The target was a Nif11 domain-containing protein from Bacteroidota, possibly a single domain of the full protein.

Target sequence: MALGKAIRFIRQASFDKEFRKACYNVETKEELLQILDFNDAEFEDAFNMELVKCQTSEQADMIYQLKSWYHMI

Starting antibody Fv: VH: QVQLVQSGAEVKKPGASVKVSCKAFGYTFTKSLVHWVRQAPGQGLEWVGWIYPKSGKTNYAQKFQGRVTMTRDTSISTAYMELSRLRSDDTAVYYCARLDLGHFTLDIWGQGTMVTVSS VL: DIQMTQSPSSVSASVGDRVTIACRASESVLSLLNWYQQRPGKAPQLLIYAASSLESGVPSRFSGSGSGTDFTLTINSLQPEDFATYYCQQHFDLHFTFGGGTKLEIK

The two are predicted to dock like this:
């Protein structure tokens, strides 16, 4: 269930610029995870699952940037 | 106008420490990472590390682990970099720079702080 | 850390020339690579992000290409203000490593 939330998060942040921008404005990882309801392990699993689905370099670049941001906060 | 303003030049002896400050203007300090990058005279750019001002979380280049400490004071929108056990090859201009999260670029740079380490 | 190697370390060229600068990563950084220009006595300025996207206000004579481990910056029809040092920089791994730089000098 929480893995599914992480997958939907990565997909939405990849497609929706305004959603992505709102995510970048959260103050802490804890705040983000309270809203999105997944943990680091679920994020990593979802990231790996979504990476293999990428069809363009732009898609892969986007989800790697999301991963970088997620680990910086 | 968005800018980063750094503390003035420093002259230090080997073995001492230096603490450089970087004050942010015109943007929300806690929402962008601050990077530190140095440049020895006549040499290239060398990434030192970053700090996330909201949490104080840091990440340092392996070369500087154990000698560098990055901190901040959010009440005055200021980041700090302290480098200890200085040696002559630490002589450099030290820059702070803001990370823009839109494209992960260092888009605003401070003016640089010259740190000279000589006996 | 991911090592970034630039070549050549310096190049002499004339106004109007075409110049190409190479950057190689020790492992794939996808297209998560930026290019900076540094004029003498100045802080660096962003030129290109995401390997090939021009920053706002950068002249169209600058272009970037590549992905994975091999990248190039090309300056078409060199202008007097382009004599500077150019740096590539990766951000694939939470460490923002720079290349060694390429100094572009007037011939």
């Amino acid at each position: 269930m929480a893995l599914g939330k992480a997958i939907r998060f990565i997909r939405q942040a990849s497609f929706d610029k305004e959603f992505r921008k709102a995510c970048y404005n959260v103050e802490t990882k804890e705040e983000l995870l309270q809203i999105l309801d997944f943990n680091d392990a679920e994020f990593e699993d979802a990231f790996n699952m979504e990476l293999v689905k990428c069809q363009t370099s732009e898609q892969a670049d986007m989800i790697y940037q999301l991963k970088s941001w997620y680990h910086m906060i | 106008q968005v800018q980063l303003v750094q503390s003035g030049a420093e002259v230090k002896k080997p073995g001492a420490s230096v603490k450089v400050s970087c004050k942010a203007f015109g943007y929300t300090f806690t929402k962008s990472l601050v990077h530190w990058v140095r440049q020895a005279p006549g040499q290239g750019l060398e990434w030192v590390g970053w700090i996330y001002p909201k949490s104080g979380k840091t990440n340092y280049a392996q070369k500087f682990q154990g000698r560098v400490t990055m901190t901040r004071d959010t009440s005055i929108s200021t980041a700090y970099m302290e480098l200890s056990r200085l040696r002559s090859d630490d002589t450099a201009v030290y820059y702070c720079a803001r990370l823009d999260l839109g494209h992960f670029t260092l888009d605003i740079w401070g003016q640089g702080t010259m740190v000279t380490v000589s006996s | 850390d991911i090592q970034m190697t630039q070549s050549p370390s310096s190049v002499s060229a004339s106004v109007g020339d075409r110049v190409t600068i190479a950057c190689r990563a020790s492992e794939s950084v996808l297209s998560l690579l930026n290019w900076y220009q540094q004029r003498p006595g100045k802080a660096p300025q962003l030129l290109i992000y995401a390997a090939s996207s021009l920053e706002s206000g950068v002249p169209s004579r600058f272009s970037g290409s590549g992905s994975g481990t091999d990248f190039t910056l090309t300056i078409n029809s060199l202008q007097p203000e382009d004599f500077a040092t150019y740096y590539c920089q990766q951000h694939f791994d939470l460490h923002f490593t720079f290349g060694g730089g390429t100094k572009l000098e007037i011939k």

The site comprised helical residues Tyr24, Asn25, Lys29, Ala60, Asp61, Tyr64, Gln65, Ser68, Trp69, His71 and Met72, and loop residues Val26, Glu27, Thr28 and Ile73. Binder residues are marked HC (heavy chain) or LC (light chain) and numbered sequentially along each chain; unmarked residues are the target's. All structures and outcomes were computed, and experiments might show otherwise. Each step modified the best design so far, and swaps were retained only where stated.

The first step changed HC Lys54, which lay against Glu27 and Thr28 and formed a salt bridge with Glu27, to Gly. The model expected binding to rise, and the swap was kept. Glycine hardly reached either residue, but HC Thr30 gained a hydrogen bond to Glu27, while HC Tyr52 met Glu27 and bonded to the Val26 backbone. Removing the long side chain may have let its neighbours settle closer.

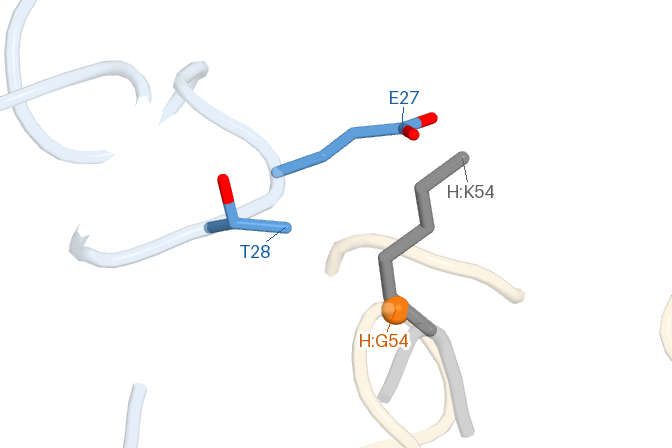
HC Lys54 (gray) to Gly (orange), with target Glu27 and Thr28 (blue). Throughout, dashed lines are the polar contacts of just the one model drawn; the text goes by what most predictions agree on, which may be fewer bonds.

LC Ser31, whose backbone hydrogen-bonded to Asp61, was swapped to Thr. This was predicted to be detrimental to binding. Threonine also bonded to Asp61, and HC Phe104 gained contact with Met72, so the contacts did not explain the decline.

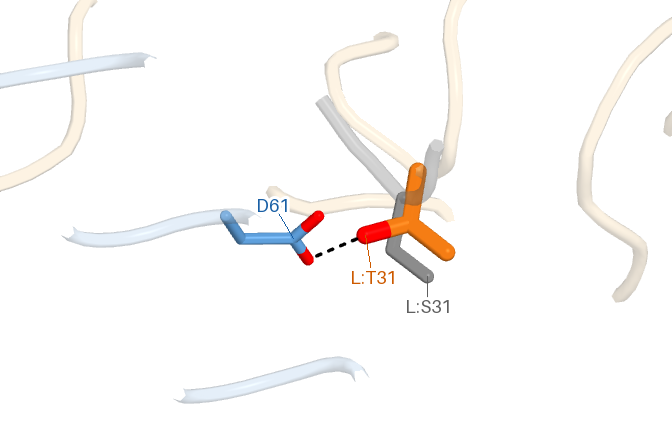
LC Ser31 to Thr, beside Asp61.

HC Phe104, then resting on Gln65, became Ile. The modelled binder held the target far more loosely than the best design so far. No reliable pose emerged; a branched aliphatic group may have been a poor substitute for the flat ring.

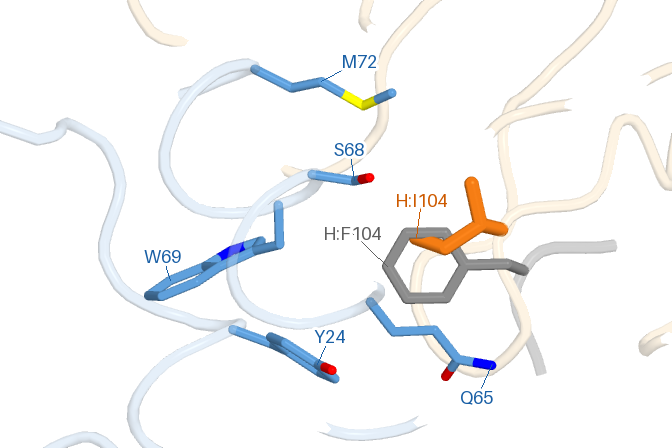
HC Phe104 to Ile, with Tyr24, Gln65, Ser68, Trp69 and Met72.

Changing HC Trp50, which packed against Met72, to Ile was flagged as a possible large loss of predicted affinity. The complex could not be placed with confidence. Methionine interacts well with aromatic faces, and isoleucine offered none.

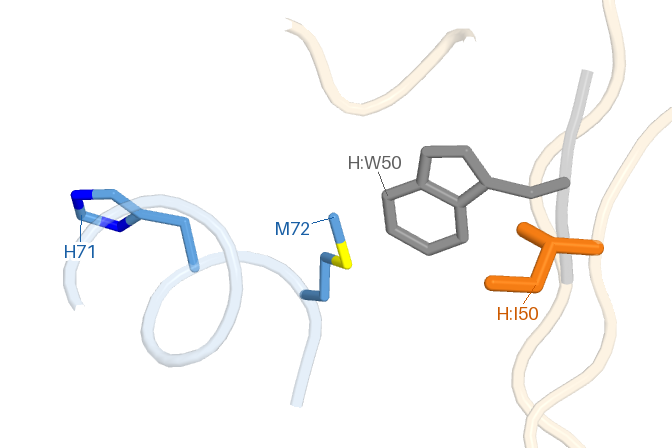
HC Trp50 to Ile, near His71 and Met72.

The binder was next altered by HC Gly102 to Leu, at a position without steady target contact. Its predicted grip tightened, and the swap was retained. Leucine only grazed Lys17 and Gln65, but HC Phe104 gained packing on Ser68 and Met72. Replacing a flexible glycine perhaps steadied the loop carrying that ring.

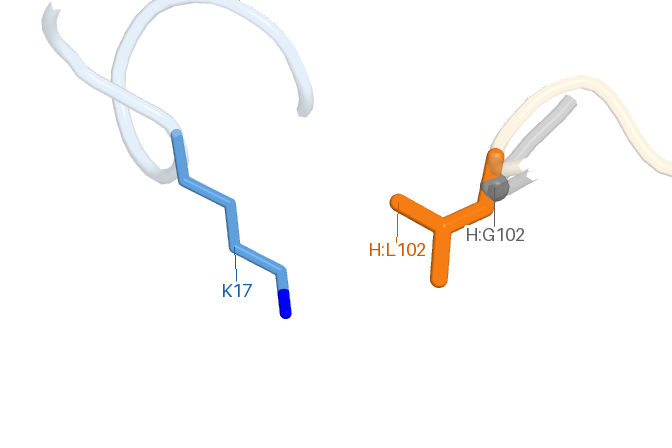
HC Gly102 to Leu, beside Lys17.

HC Trp50, still against Met72, was then changed to Val. The calculations indicated that this strongly disfavored complex formation. As with isoleucine, no trustworthy pose resulted, suggesting that hydrophobicity alone could not replace the broad indole.

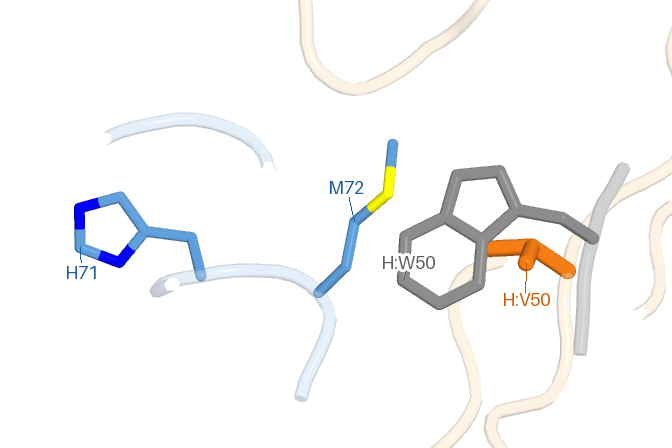
HC Trp50 to Val, near His71 and Met72.

One step paired HC Leu99 to Asp with LC Phe96 to Tyr; the leucine had brushed Met72 and the phenylalanine had packed against it. Binding was expected to fall sharply. The pose was uncertain. Either a charge or a hydroxyl could have been costly beside the nonpolar methionine, but their effects were not separated.

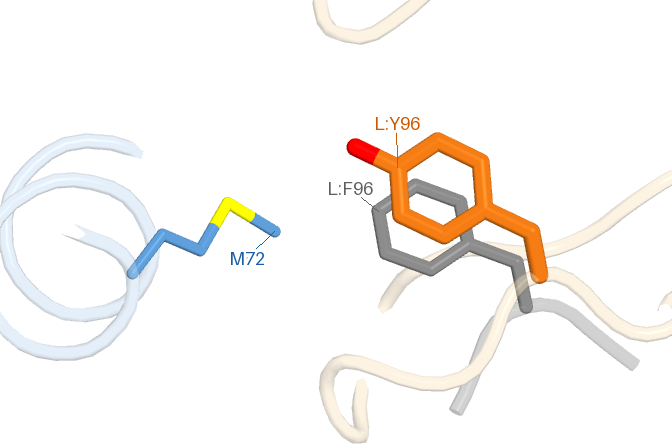
LC Phe96 to Tyr, beside Met72.

HC Trp50 to Gly removed the side chain that lay on Met72. The model judged this highly detrimental to binding. Glycine made no lasting contact, and HC Lys31 lost its packing on Glu27. Together with the isoleucine and valine variants, this pointed to a need for a large aromatic surface.

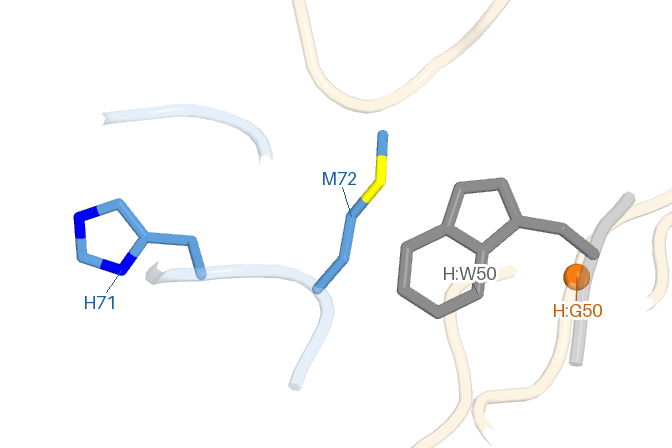
HC Trp50 to Gly, near His71 and Met72.

HC Tyr52 and LC Leu30 were both changed to Lys. The tyrosine had hydrogen-bonded to the Val26 and Glu27 backbones and touched Glu27 and Ile73; the leucine had covered Asp61 and Tyr64. The predicted hold was much looser. HC Lys52 kept only the Val26 bond and LC Lys30 only Tyr64. LC Ser31 gained a bond to Asp61, while HC Lys31 lost one to the Asn25 backbone. Reduced packing at either swapped position may have been responsible.

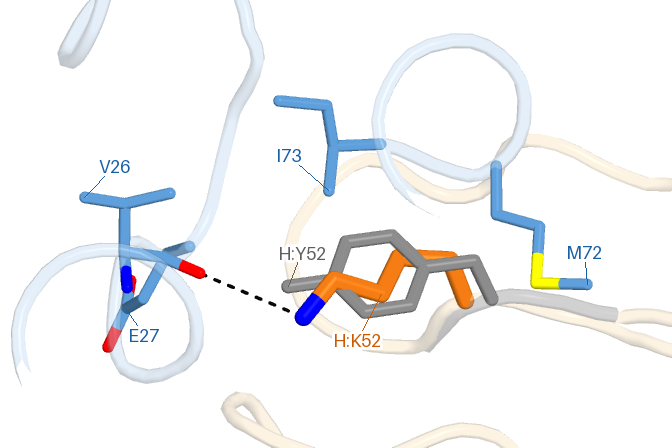
HC Tyr52 to Lys, with Val26, Glu27, Met72 and Ile73.

LC Leu94, seated against Ser68, His71 and Met72, became Phe. The model flagged a possible large affinity loss. The ring retained those partners and added Lys67, so the contacts gave no explanation, although its bulk may have fitted poorly.

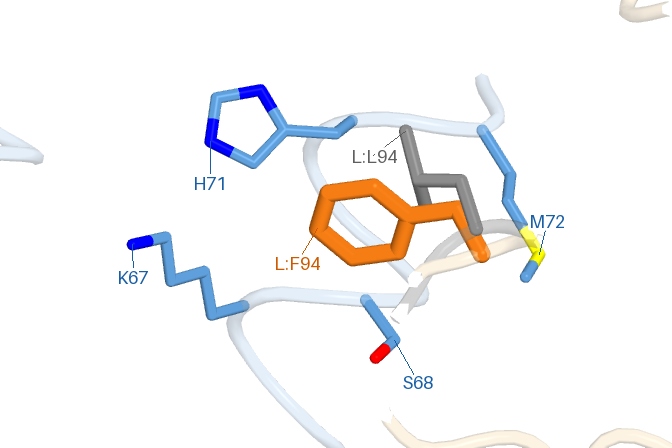
LC Leu94 to Phe, with Lys67, Ser68, His71 and Met72.

LC Ser31, by then only skimming Asp61, was altered to Tyr. The computed grip loosened greatly. Tyrosine lay against Ser57 and Asp61, while LC Leu32 lost Asp61. Since threonine had also fared worse, this position seemed to prefer a small, unbranched residue.

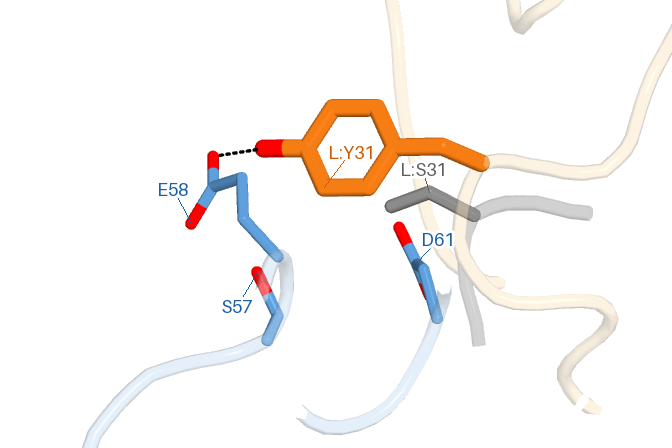
LC Ser31 to Tyr, with Ser57, Glu58 and Asp61.

HC Tyr52 to Arg was combined with HC Phe104 to Thr. The tyrosine had engaged Val26, Glu27 and Ile73, and the phenylalanine Gln65, Ser68, Trp69 and Met72. By calculation, the pair disfavored complex formation. Arginine preserved the backbone bonds and Ile73 contact but not the Glu27 packing, and threonine scarcely reached Gln65. LC His91 lost Gln65, while HC Leu99 closed on Met72. Lost aromatic packing was a plausible cause, though neither swap was isolated.

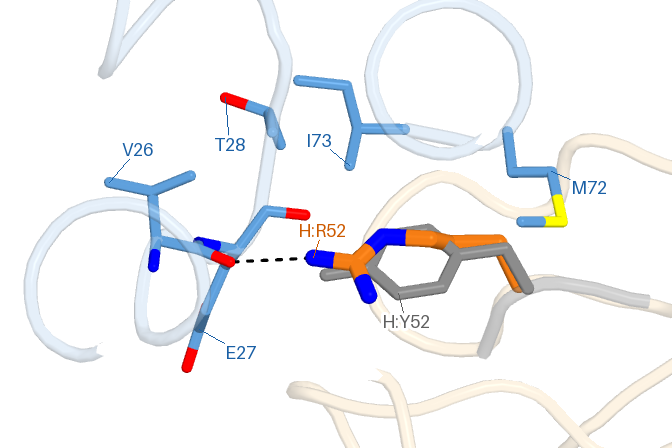
HC Tyr52 to Arg, with Val26, Glu27, Thr28, Met72 and Ile73.

For LC Leu32 to Asn, replacing a residue that rested on Asp61 and Gln65, the model expected a steep fall in binding. Asparagine made only glancing contact with both, and LC His91 lost Gln65. These polar target residues apparently suited a nonpolar cover better than an amide.

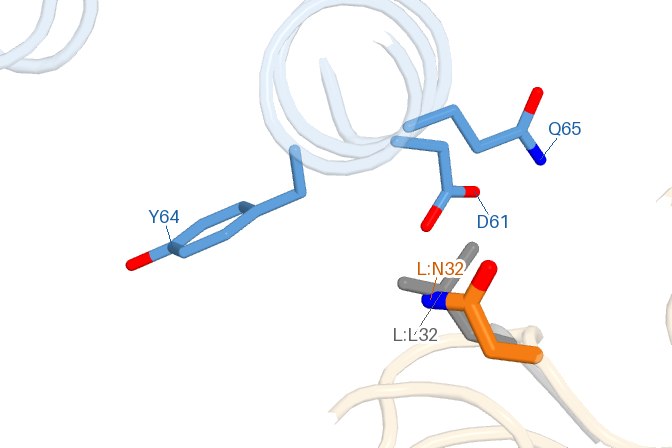
LC Leu32 to Asn, with Asp61, Tyr64 and Gln65.

Another step joined HC Tyr52 to Phe with LC Leu32 to Pro. The former had contacted Val26, Glu27 and Ile73, the latter Asp61 and Gln65. The pair was predicted to be severely detrimental, and no dependable pose was obtained. Phenylalanine lacked the hydrogen-bonding hydroxyl and proline could have distorted its loop; either might have sufficed.

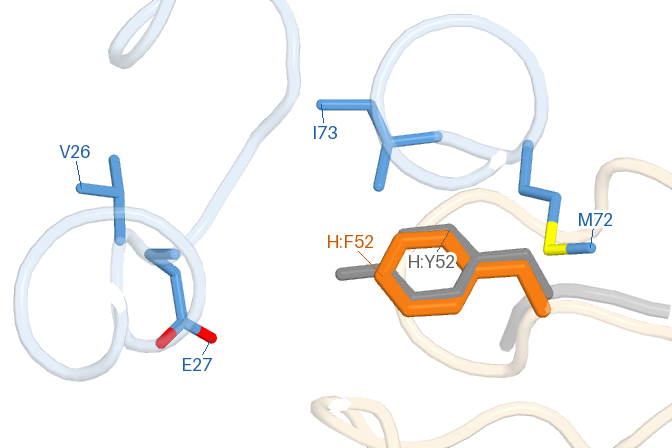
HC Tyr52 to Phe, with Val26, Glu27, Met72 and Ile73.

HC Ser55, lightly touching Glu27 and Ile73, became Tyr, while LC Leu30, lying on Asp61 and Tyr64, became Asn. The modelled binder held on more loosely. Tyrosine met Thr28 and Ile73, asparagine kept Tyr64 and hydrogen-bonded to Asp61, and HC Leu99 gained packing on Met72. These contacts did not account for the result.

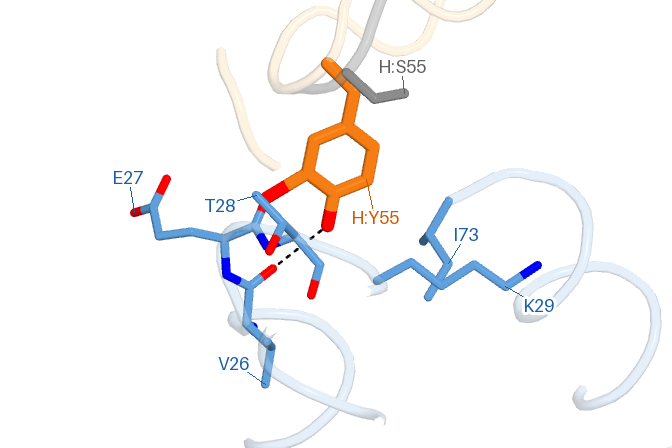
HC Ser55 to Tyr, with Glu27, Thr28, Lys29 and Ile73.

Swapping HC Leu33, a packing partner of Met72, to Thr was flagged as a possible gain in predicted affinity, and the change was carried forward. Threonine still touched Met72, now joined by HC Tyr52 and HC Leu99. The HC Leu101 backbone bonded to Tyr24, although LC Leu32 lost Gln65. The smaller side chain may have let its neighbours close around the methionine.

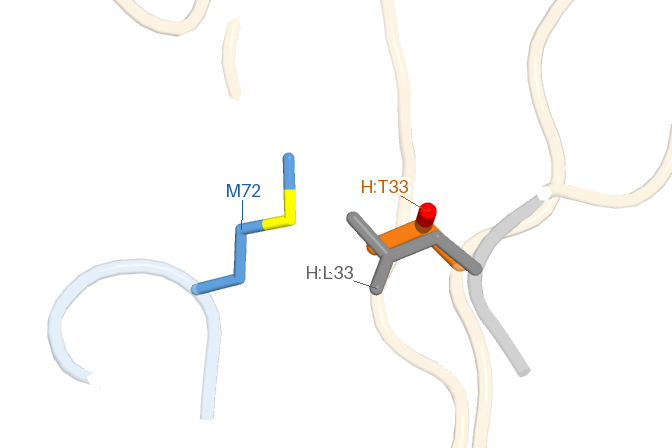
HC Leu33 to Thr, beside Met72.

The binder was then altered by HC Leu101 to Phe and HC Leu102 to Ala. The first leucine had touched Tyr24 and Trp69 and the second Lys17, with their backbones bonding to Tyr24 and Gln65 respectively. The predicted grip tightened, and both swaps stayed. Phenylalanine spanned Tyr24, Trp69 and Ile73, alanine just brushed Tyr24 and Gln65, and both backbone bonds disappeared. Wider hydrophobic coverage may have outweighed those losses, but neither swap could be credited alone.

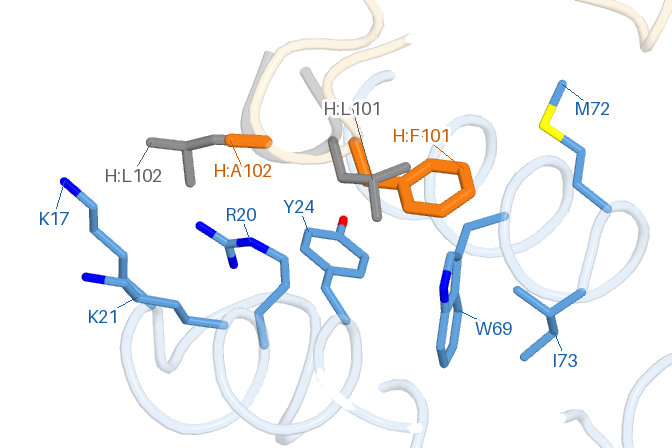
HC Leu101 to Phe and HC Leu102 to Ala, with Lys17, Tyr24, Trp69 and Ile73.

LC Asp93, which had no stable target contact, was changed to Phe. The calculations indicated a roughly neutral effect on complex formation, and the swap was not kept. The ring reached Lys67, Ser68 and His71, while LC Leu94 lost Ser68, so gain and loss may have cancelled.

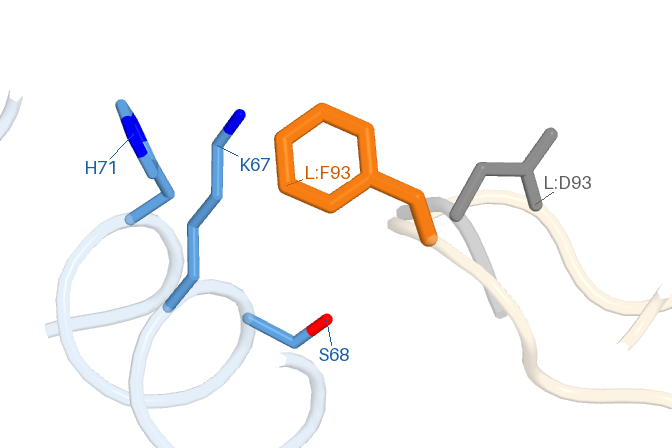
LC Asp93 to Phe, with Lys67, Ser68 and His71.

The best design overall carried HC Leu33 to Thr, HC Lys54 to Gly, HC Leu101 to Phe and HC Gly102 to Ala. It was predicted to bind far better than the start, with a confidently modelled interface.

Final design: VH: QVQLVQSGAEVKKPGASVKVSCKAFGYTFTKSTVHWVRQAPGQGLEWVGWIYPGSGKTNYAQKFQGRVTMTRDTSISTAYMELSRLRSDDTAVYYCARLDFAHFTLDIWGQGTMVTVSS VL: DIQMTQSPSSVSASVGDRVTIACRASESVLSLLNWYQQRPGKAPQLLIYAASSLESGVPSRFSGSGSGTDFTLTINSLQPEDFATYYCQQHFDLHFTFGGGTKLEIK

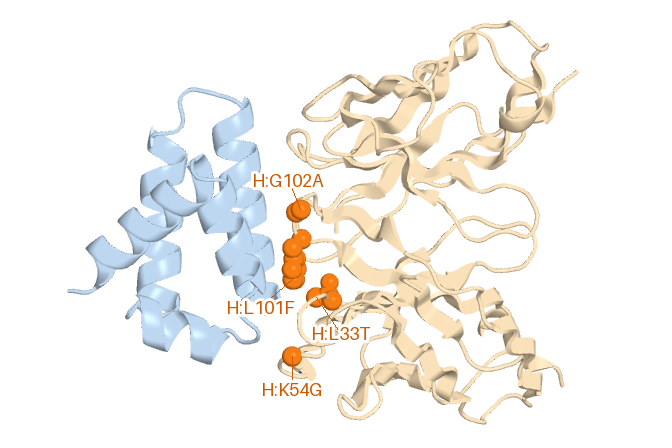
The final complex, with the target pale blue, the binder pale orange and side chains differing from the start as orange spheres.

Overall, the predictions favored a largely nonpolar enclosure for Met72, built from HC Trp50, HC Leu99, HC Phe104 and LC Phe96, with a compact threonine at HC position 33. They favored phenylalanine at HC position 101 over Tyr24, Trp69 and Ile73, paired with alanine at HC position 102. At the Val26 and Glu27 loop, the preferred arrangement was HC Tyr52, able both to pack and to hydrogen-bond, near a glycine at HC position 54. The helix from Asp61 to His71 was best matched by leucines at LC positions 32 and 94, and probably 30, with a small residue at LC position 31. The model argued against removing the rings of HC Trp50 or HC Phe104, enlarging LC Ser31 or LC Leu94, making LC Leu32 polar and, less certainly, adding charge beside Met72. Extra contacts from a new side chain were no guarantee of improvement, and several predicted gains came instead with a closer fit of its neighbours.